An arginine from a distant stretch of the chain sits at the edge of the binding site on this target, a NIPSNAP family containing protein from Pseudomonas. The rest of the site is an alanine-rich helical surface that runs through a loop into a short strand. The binder is a 76-residue minibinder with three helices. All structures and binding effects described here come from computation, and none has been measured.

Target sequence: MAGLKTTLLAFHLMTFAGLFMPSLTAHASPVETTVPAKKQDAVYQLRIYEIFETNKAAFHERFRDHAMRIMTRYGFDIIALWETKTDQRTEFVYLIKWPDANVMRQGWEKLMADQEWSAIKAKSAAEHGAMVGEIQEKVMTLTDYSLIPTGLPRP

Starting binder sequence: NEEIEKLIKEFFEILEKAMKTKNPKEKQKLAQELMEIYEEAEEEHHHHHHHHHSSSSKMEKLLPKMLAIALALLHD

Folding the sequences together gives this model.
């Protein structure tokens, strides 16, 4: 005579009944569909400069002591600045936050037209040679899950 | 004037104009002209001196500075 496990079946059905009761309270509730508000228009501009070991001290001096203050004049919000070295080259990398692409375009136009900056660039290039090689750029927007990059407080 | 020296004179005349203008579009145009003048001067120097190894050390020092200036105004 085959022994049947019918007692376990009854216990199984009681477990299912417990699960259905909580589901009934949720069955008619409309699911609020939230569409995220239009994402911020802020853009982040990553600039990657090839720089050279032979004259990078002059490059950093120019950037630190002149470029940053002139850039601030035209709304550049510099978040961070890095140097990195690969097997192929040394790079200077910096990240700029802009409220939108139009402000970015106008800021760069004004910077490139600035007479003080133009004079500093011409003088340093004549004295030290080319200090910047290839320039790569990425213009980016935050993902929905990104943390918001901010600059460090300045003294 | 010799061909290359005329180009060098033109380069520095255009540079003076580029330094003085406050118009962003004019400054960019003048910086592009500096690059074009440099490229012509480099090509003339290359054709005249490459195969002869004559020492034109003045040009070998000046042409890199012209390039560095043009690049700095265009891109730095």
């Amino acid at each position: 005579m085959a022994g049947l496990k019918t007692t376990l079946l009854a216990f199984h059905l009681m477990t299912f009944a417990g699960l259905f009761m909580p589901s009934l309270t949720a069955h008619a509730s409309p699911v609020e569909t939230t569409v995220p508000a239009k994402k911020q228009d802020a853009v982040y501009q990553l600039r990657i400069y090839e720089i050279f070991e032979t004259n990078k001290a002059a490059f950093h001096e120019r950037f630190r002591d002149h470029a940053m203050r002139i850039m601030t004049r035209y709304g550049f919000d510099i978040i961070a600045l890095w140097e990195t070295k690969t097997d192929q080259r040394t790079e200077f990398v910096y990240l700029i936050k802009w409220p939108d692409a139009n402000v970015m375009r106008q800021g760069w136009e004004k910077l490139m037209a600035d007479q003080e900056w133009s004079a500093i660039k011409a003088k340093s290039a004549a004295e030290h040679g080319a200090m910047v090689g290839e320039i790569q750029e990425k213009v980016m927007t935050l993902t929905d899950y990104s943390l918001i990059p901010t600059g460090l407080p300045r003294p | 004037n010799e061909e290359i020296e005329k180009l060098i004179k033109e380069f520095f005349e255009i540079l003076e104009k580029a330094m003085k203008t406050k118009n962003p579009k004019e400054k960019q145009k003048l910086a592009q002209e500096l690059m074009e003048i440099y490229e012509e001067a480099e090509e003339e120097h290359h054709h005249h001196h490459h195969h002869h190894h004559s020492s034109s050390s003045k040009m070998e020092k000046l042409l890199p500075k012209m390039l560095a200036i043009a690049l700095a105004l265009l891109h730095d």

In the starting model, the binder's first helix, the following loop and the start of its second helix lie against the target between Glu109 and Ala122. Its third helix runs along target residues Ser118 to Ile135, and its terminal Asp76 reaches the arginine, Arg62. Each step makes one or more changes to the incumbent, the best design up to that point.

Provided Lys20Ser + Thr21Phe + Leu73Arg + Leu74Met are present, the binder's hold on the target is predicted to loosen greatly. In the incumbent, Lys20 makes a backbone hydrogen bond to target Gln115 and Leu73 rests on target Ser118, while Thr21 and Leu74 only graze target Gln115 and Met112, respectively. The variant cannot be placed reliably on the target. Arginine at 73 would bring a positive charge near target Lys121, but the step does not separate this change from the others.

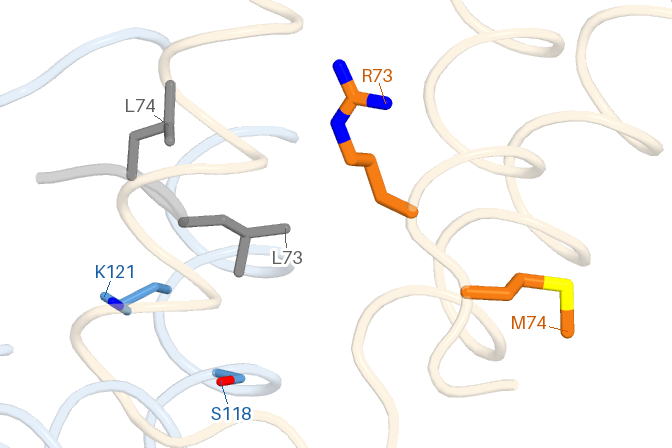
Binder changes Leu73Arg + Leu74Met near target Ser118 and Lys121, with old side chains in gray, new ones in orange and target residues in blue. These views use one predicted model apiece and draw its polar contacts as dashes; the text follows the consensus of the predictions, so the two can differ.

Asp76Phe versus the incumbent: much weaker predicted binding. Asp76 lies against target Arg62, Lys121 and Val132, forming a salt bridge with the arginine and a backbone hydrogen bond to the lysine. With phenylalanine, no dependable binding arrangement emerges. A bulky, neutral ring cannot replace the salt bridge, which suggests that this basic corner of the target favors a carboxylate.

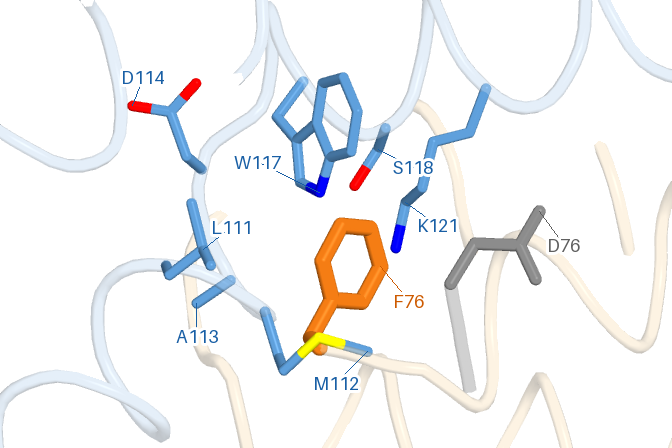
Binder change Asp76Phe, with target residues including Trp117, Ser118 and Lys121.

Once Leu62Ala is introduced, the design becomes a tighter binder in the model, and the change is kept. Binder position 62 lies in the third helix and has no persistent contact with the target as either leucine or alanine. The contacts therefore do not explain the gain, though an indirect effect on how the binder's helices pack is possible.

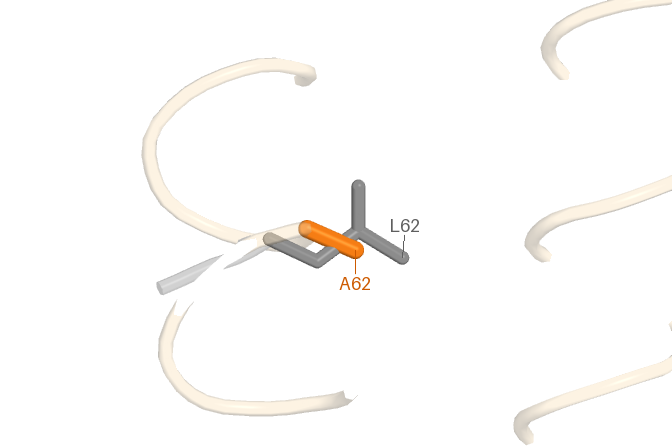
Binder change Leu62Ala, with no target residue near enough to draw.

After Met19Ile, the binder shows a large gain in computed affinity over the incumbent, and the change is carried forward. Isoleucine, in the first helix, keeps methionine's packing against target Ser118 and Ala119 but not its backbone hydrogen bond to Gln115. Binder Lys20 and Lys22 also lose contacts with Gln115, while binder Lys27 gains a hydrogen bond to Ser118. The shorter, stiffer side chain may let the binder settle better against these small target residues.

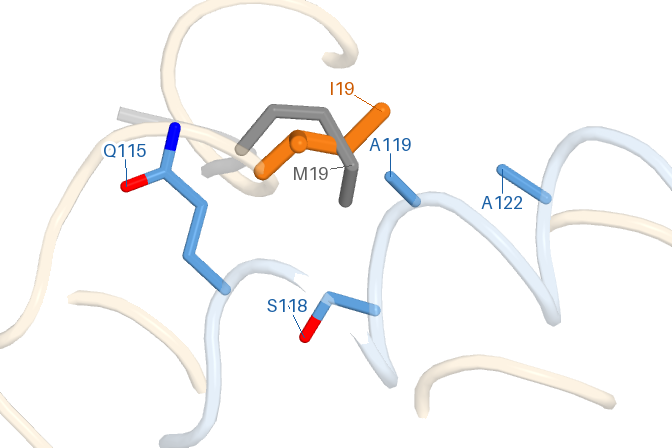
Binder change Met19Ile beside target Gln115, Ser118, Ala119 and Ala122.

With Lys20Leu + Pro24Leu + Ala68Leu + Leu73Phe evaluated together, the binder is expected to bind far more weakly than the incumbent. Beforehand, Lys20 only brushes target Gln115, Pro24 sits on Glu109 and Ala113, Ala68 sits on Ala125, Gly129 and Ala130, and Leu73 covers Ser118. Afterwards, the complex has no well-defined geometry. The new side chains at 24, 68 and 73 are all larger, so crowding is plausible, although no single change can be blamed.

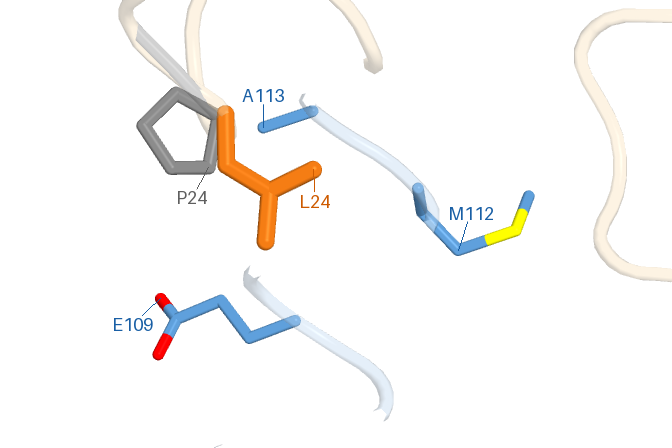
Binder change Pro24Leu beside target Glu109, Met112 and Ala113.

If we introduce Ile19Val + Gln32Asp + Ala68Gln + Leu73Ala, the prediction is much looser binding. Gln32, in the second helix, has no lasting target contact, but the other residues all belong to the interface, and the variant finds no convincing position on the target. Valine and alanine would thin the hydrophobic cover over target Ser118, while glutamine would put a long polar group against Ala125, Gly129 and Ala130. Any of these could contribute.

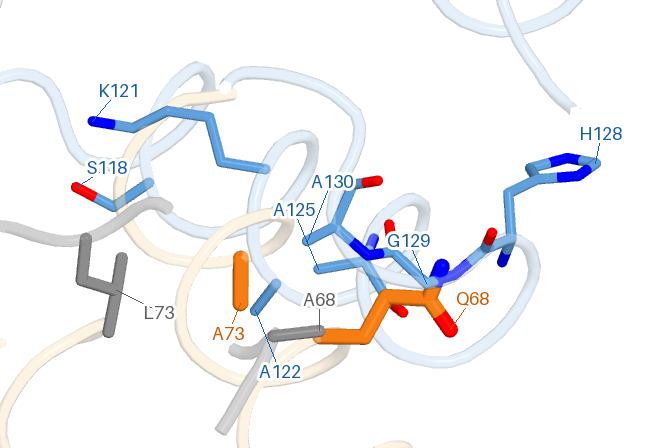
Binder changes Ala68Gln + Leu73Ala, with target residues including Ser118, Ala125, Gly129 and Ala130.

Provided Glu3Ile + Ile4Val + His51Gly + Lys65Ala are present, the modelled hold on the target loosens sharply. Of these binder residues, only Lys65 has a regular target contact, lying on Ala126, which the shorter alanine scarcely reaches. Binder Asp76 also stops packing against target Arg62, while Lys27 picks up Met112. The lost packing may matter, as may effects on the binder's own fold from the changes in its first helix and the loop at 51, but the cause is unresolved.

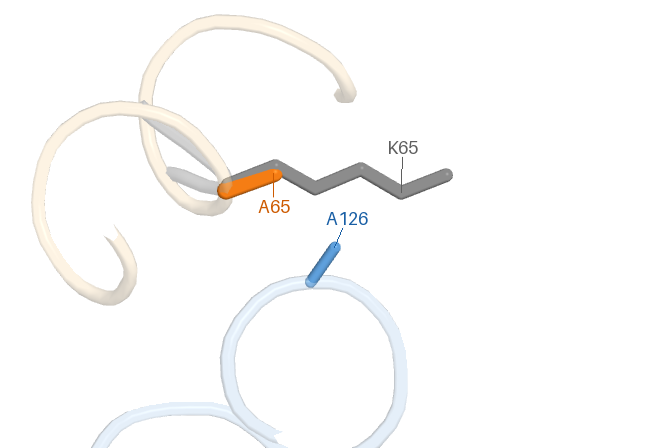
Binder change Lys65Ala beside target Ala126.

Lys22Asn + Pro24Ala + Lys58Arg + His75Lys versus the incumbent: stronger predicted binding, and all are retained. Alanine at the start of the second helix keeps proline's contacts with target Glu109 and Ala113 and adds Met112. Whereas His75 leans on target Val132 and Ile135, Lys75 hydrogen-bonds to the backbone of Val132 and Gly133, a natural role for an amine on a flexible chain. Binder position 22 still only skims Ala113 and Gln115, and 58 stays out of the interface. Positions 24 and 75 are the likeliest contributors, but neither is tested alone.

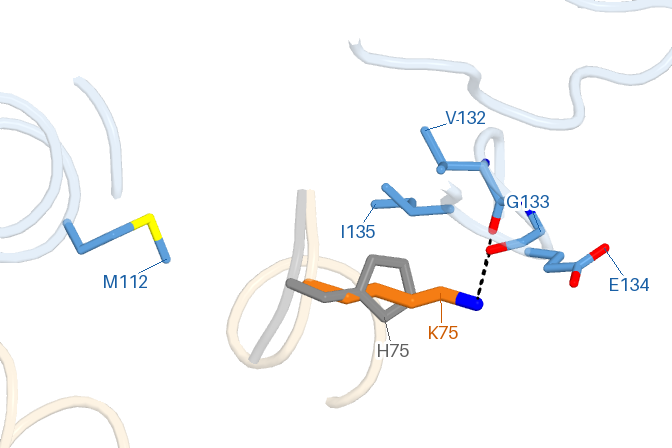
Binder change His75Lys, with target residues including Val132, Gly133 and Ile135.

Once Asn23Asp is introduced, the design is computed to be neither an appreciably tighter nor a weaker binder, and the incumbent stands. Both residues make only glancing contact with target Ala113 from the binder's first loop, so the added charge has no evident partner. The backbone hydrogen bond between binder Ala72 and target Lys121 disappears at no apparent cost.

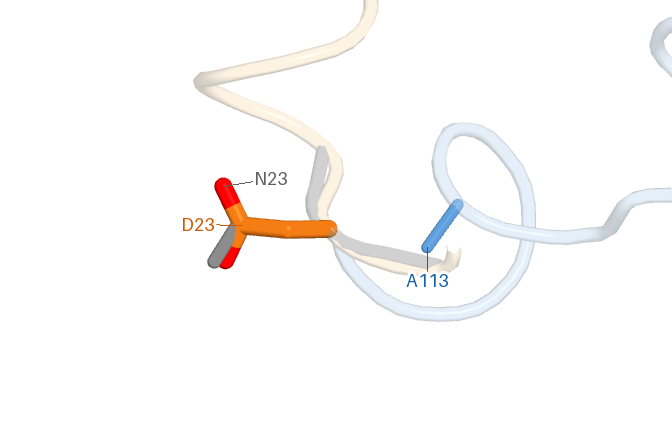
Binder change Asn23Asp beside target Ala113.

After Leu73Gln, the binder shows a large loss in predicted affinity relative to the incumbent. Leucine packs against target Ser118 from the third helix, whereas the glutamine variant has no trustworthy bound arrangement. Because the side chains are similar in size, the loss points to polarity. Although serine can form hydrogen bonds, this patch seems to favor a nonpolar partner, perhaps because an amide is costly to bury there.

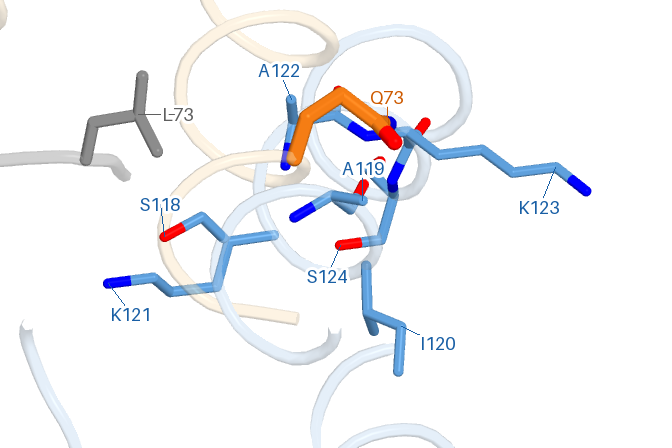
Binder change Leu73Gln beside the target helix from Ser118 to Ser124.

Evaluated alone, Phe12Glu gives a design expected to bind about as strongly as the incumbent, and it is not adopted. Neither side chain at this first-helix position engages the target, which may be why so drastic a change in chemistry is tolerated. The backbone hydrogen bond from binder Ala72 to target Lys121 again drops out with little effect.

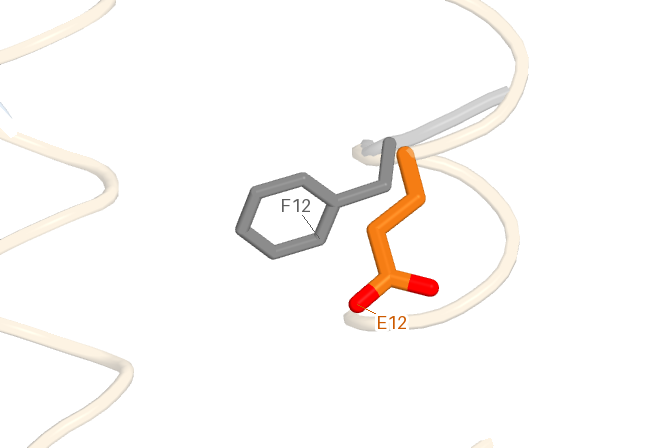
Binder change Phe12Glu, with no target residue within drawing range.

If we introduce His47Lys, what we see in the model is essentially steady binding, so histidine stays. This position in the binder's second helix makes no sustained target contact before or after, and the added positive charge presumably has nothing on the target to act on.

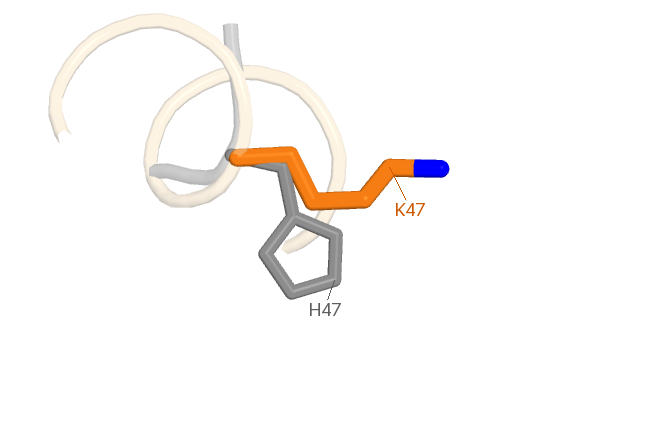
Binder change His47Lys, shown without target residues because none lies close.

Provided Ala68Phe is present, the binder's hold is predicted to loosen. Alanine fits against target Ala125 and Gly129, where the helix gives way to a loop. Phenylalanine keeps these contacts and extends to Ala130, but binder Asp76 loses its packing against target Arg62. The ring may prop the third helix slightly away from the target, gaining local contact at the expense of the binder's terminus.

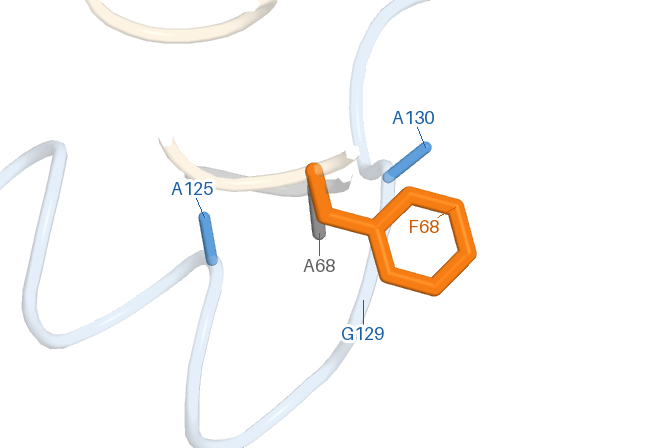
Binder change Ala68Phe against target Ala125, Gly129 and Ala130.

Lys27Met versus the incumbent: far weaker computed binding. From the second helix, lysine lies along target Ala113 and donates a hydrogen bond to Ser118. Methionine, similar in shape but lacking the amine, merely rests on Ser118, and the binder shifts. Its Ile19 leaves Ser118 and its Ala24 leaves Glu109 and Met112, although Lys75 gains packing on target Ile135. The lysine's hydrogen bond thus appears to keep this side of the interface in register.

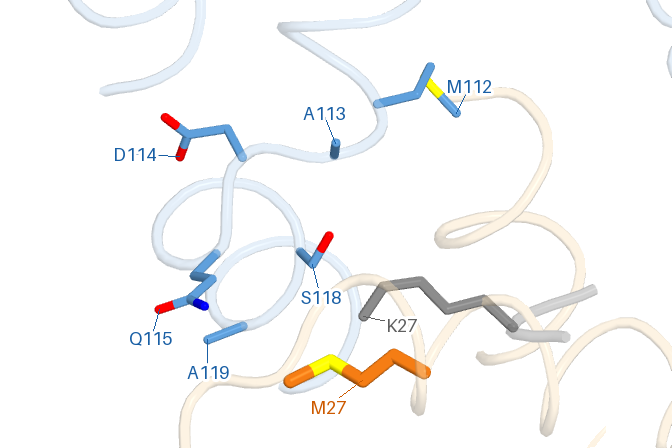
Binder change Lys27Met, with target residues including Met112, Ala113 and Ser118.

Once Leu71Ser is introduced, the design is neither clearly tighter nor clearly weaker in predicted binding, and leucine is retained. Although position 71 lies among the interface residues of the third helix, neither side chain maintains contact with the target. Binder Lys75 adds packing against target Ile135, without a noticeable benefit.

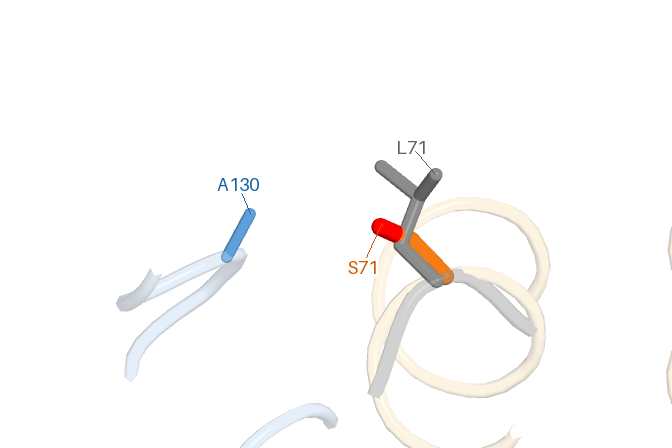
Binder change Leu71Ser near target Ala130.

After Leu73Ser, the binder shows a steep loss in expected affinity relative to the incumbent. Leucine's contact with target Ser118 gives way to a complex that cannot be modelled with confidence. Serine, like glutamine, removes hydrophobic surface here, and it is also much smaller. The variants with arginine, phenylalanine or alanine at 73 fare similarly, though each carries other changes.

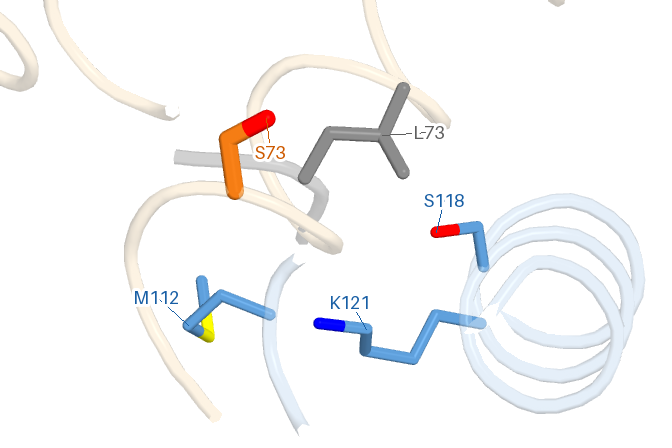
Binder change Leu73Ser near target Met112, Ser118 and Lys121.

The best design overall carries Met19Ile + Lys22Asn + Pro24Ala + Lys58Arg + Leu62Ala + His75Lys. It is predicted to bind far better than the starting design, with a confidently modelled interface.

Final binder sequence: NEEIEKLIKEFFEILEKAIKTNNAKEKQKLAQELMEIYEEAEEEHHHHHHHHHSSSSRMEKALPKMLAIALALLKD

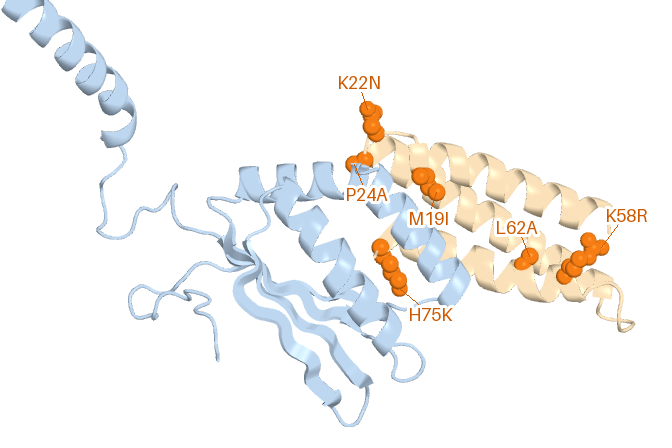
The final complex, with the target in pale blue, the binder in pale orange and side chains that differ from the start as orange spheres.

The predictions favor a binder that surrounds target Ser118 with aliphatic side chains, isoleucine at 19 and leucine at 73, and offers it a hydrogen bond from lysine at 27. They also favor aspartate at 76 to pair with target Arg62, and a residue as small as alanine at 68 against Ala125 and Gly129. Alanine at 24 against target Glu109, Met112 and Ala113, and lysine at 75 against the backbone of Val132 and Gly133, are supported only as part of a group. Binder Lys20 on Gln115, Ile69 on Ala122 and Ala126, and Ala72 on Lys121 complete the interface, though none is varied alone. Away from it, alanine is favored over leucine at binder position 62, while 12, 23, 47 and 71 tolerate the substitutions tried. The changes to avoid, by these predictions, are a polar residue at 73, a bulky ring at 68, and loss of the amine at 27 or the side-chain carboxylate at 76.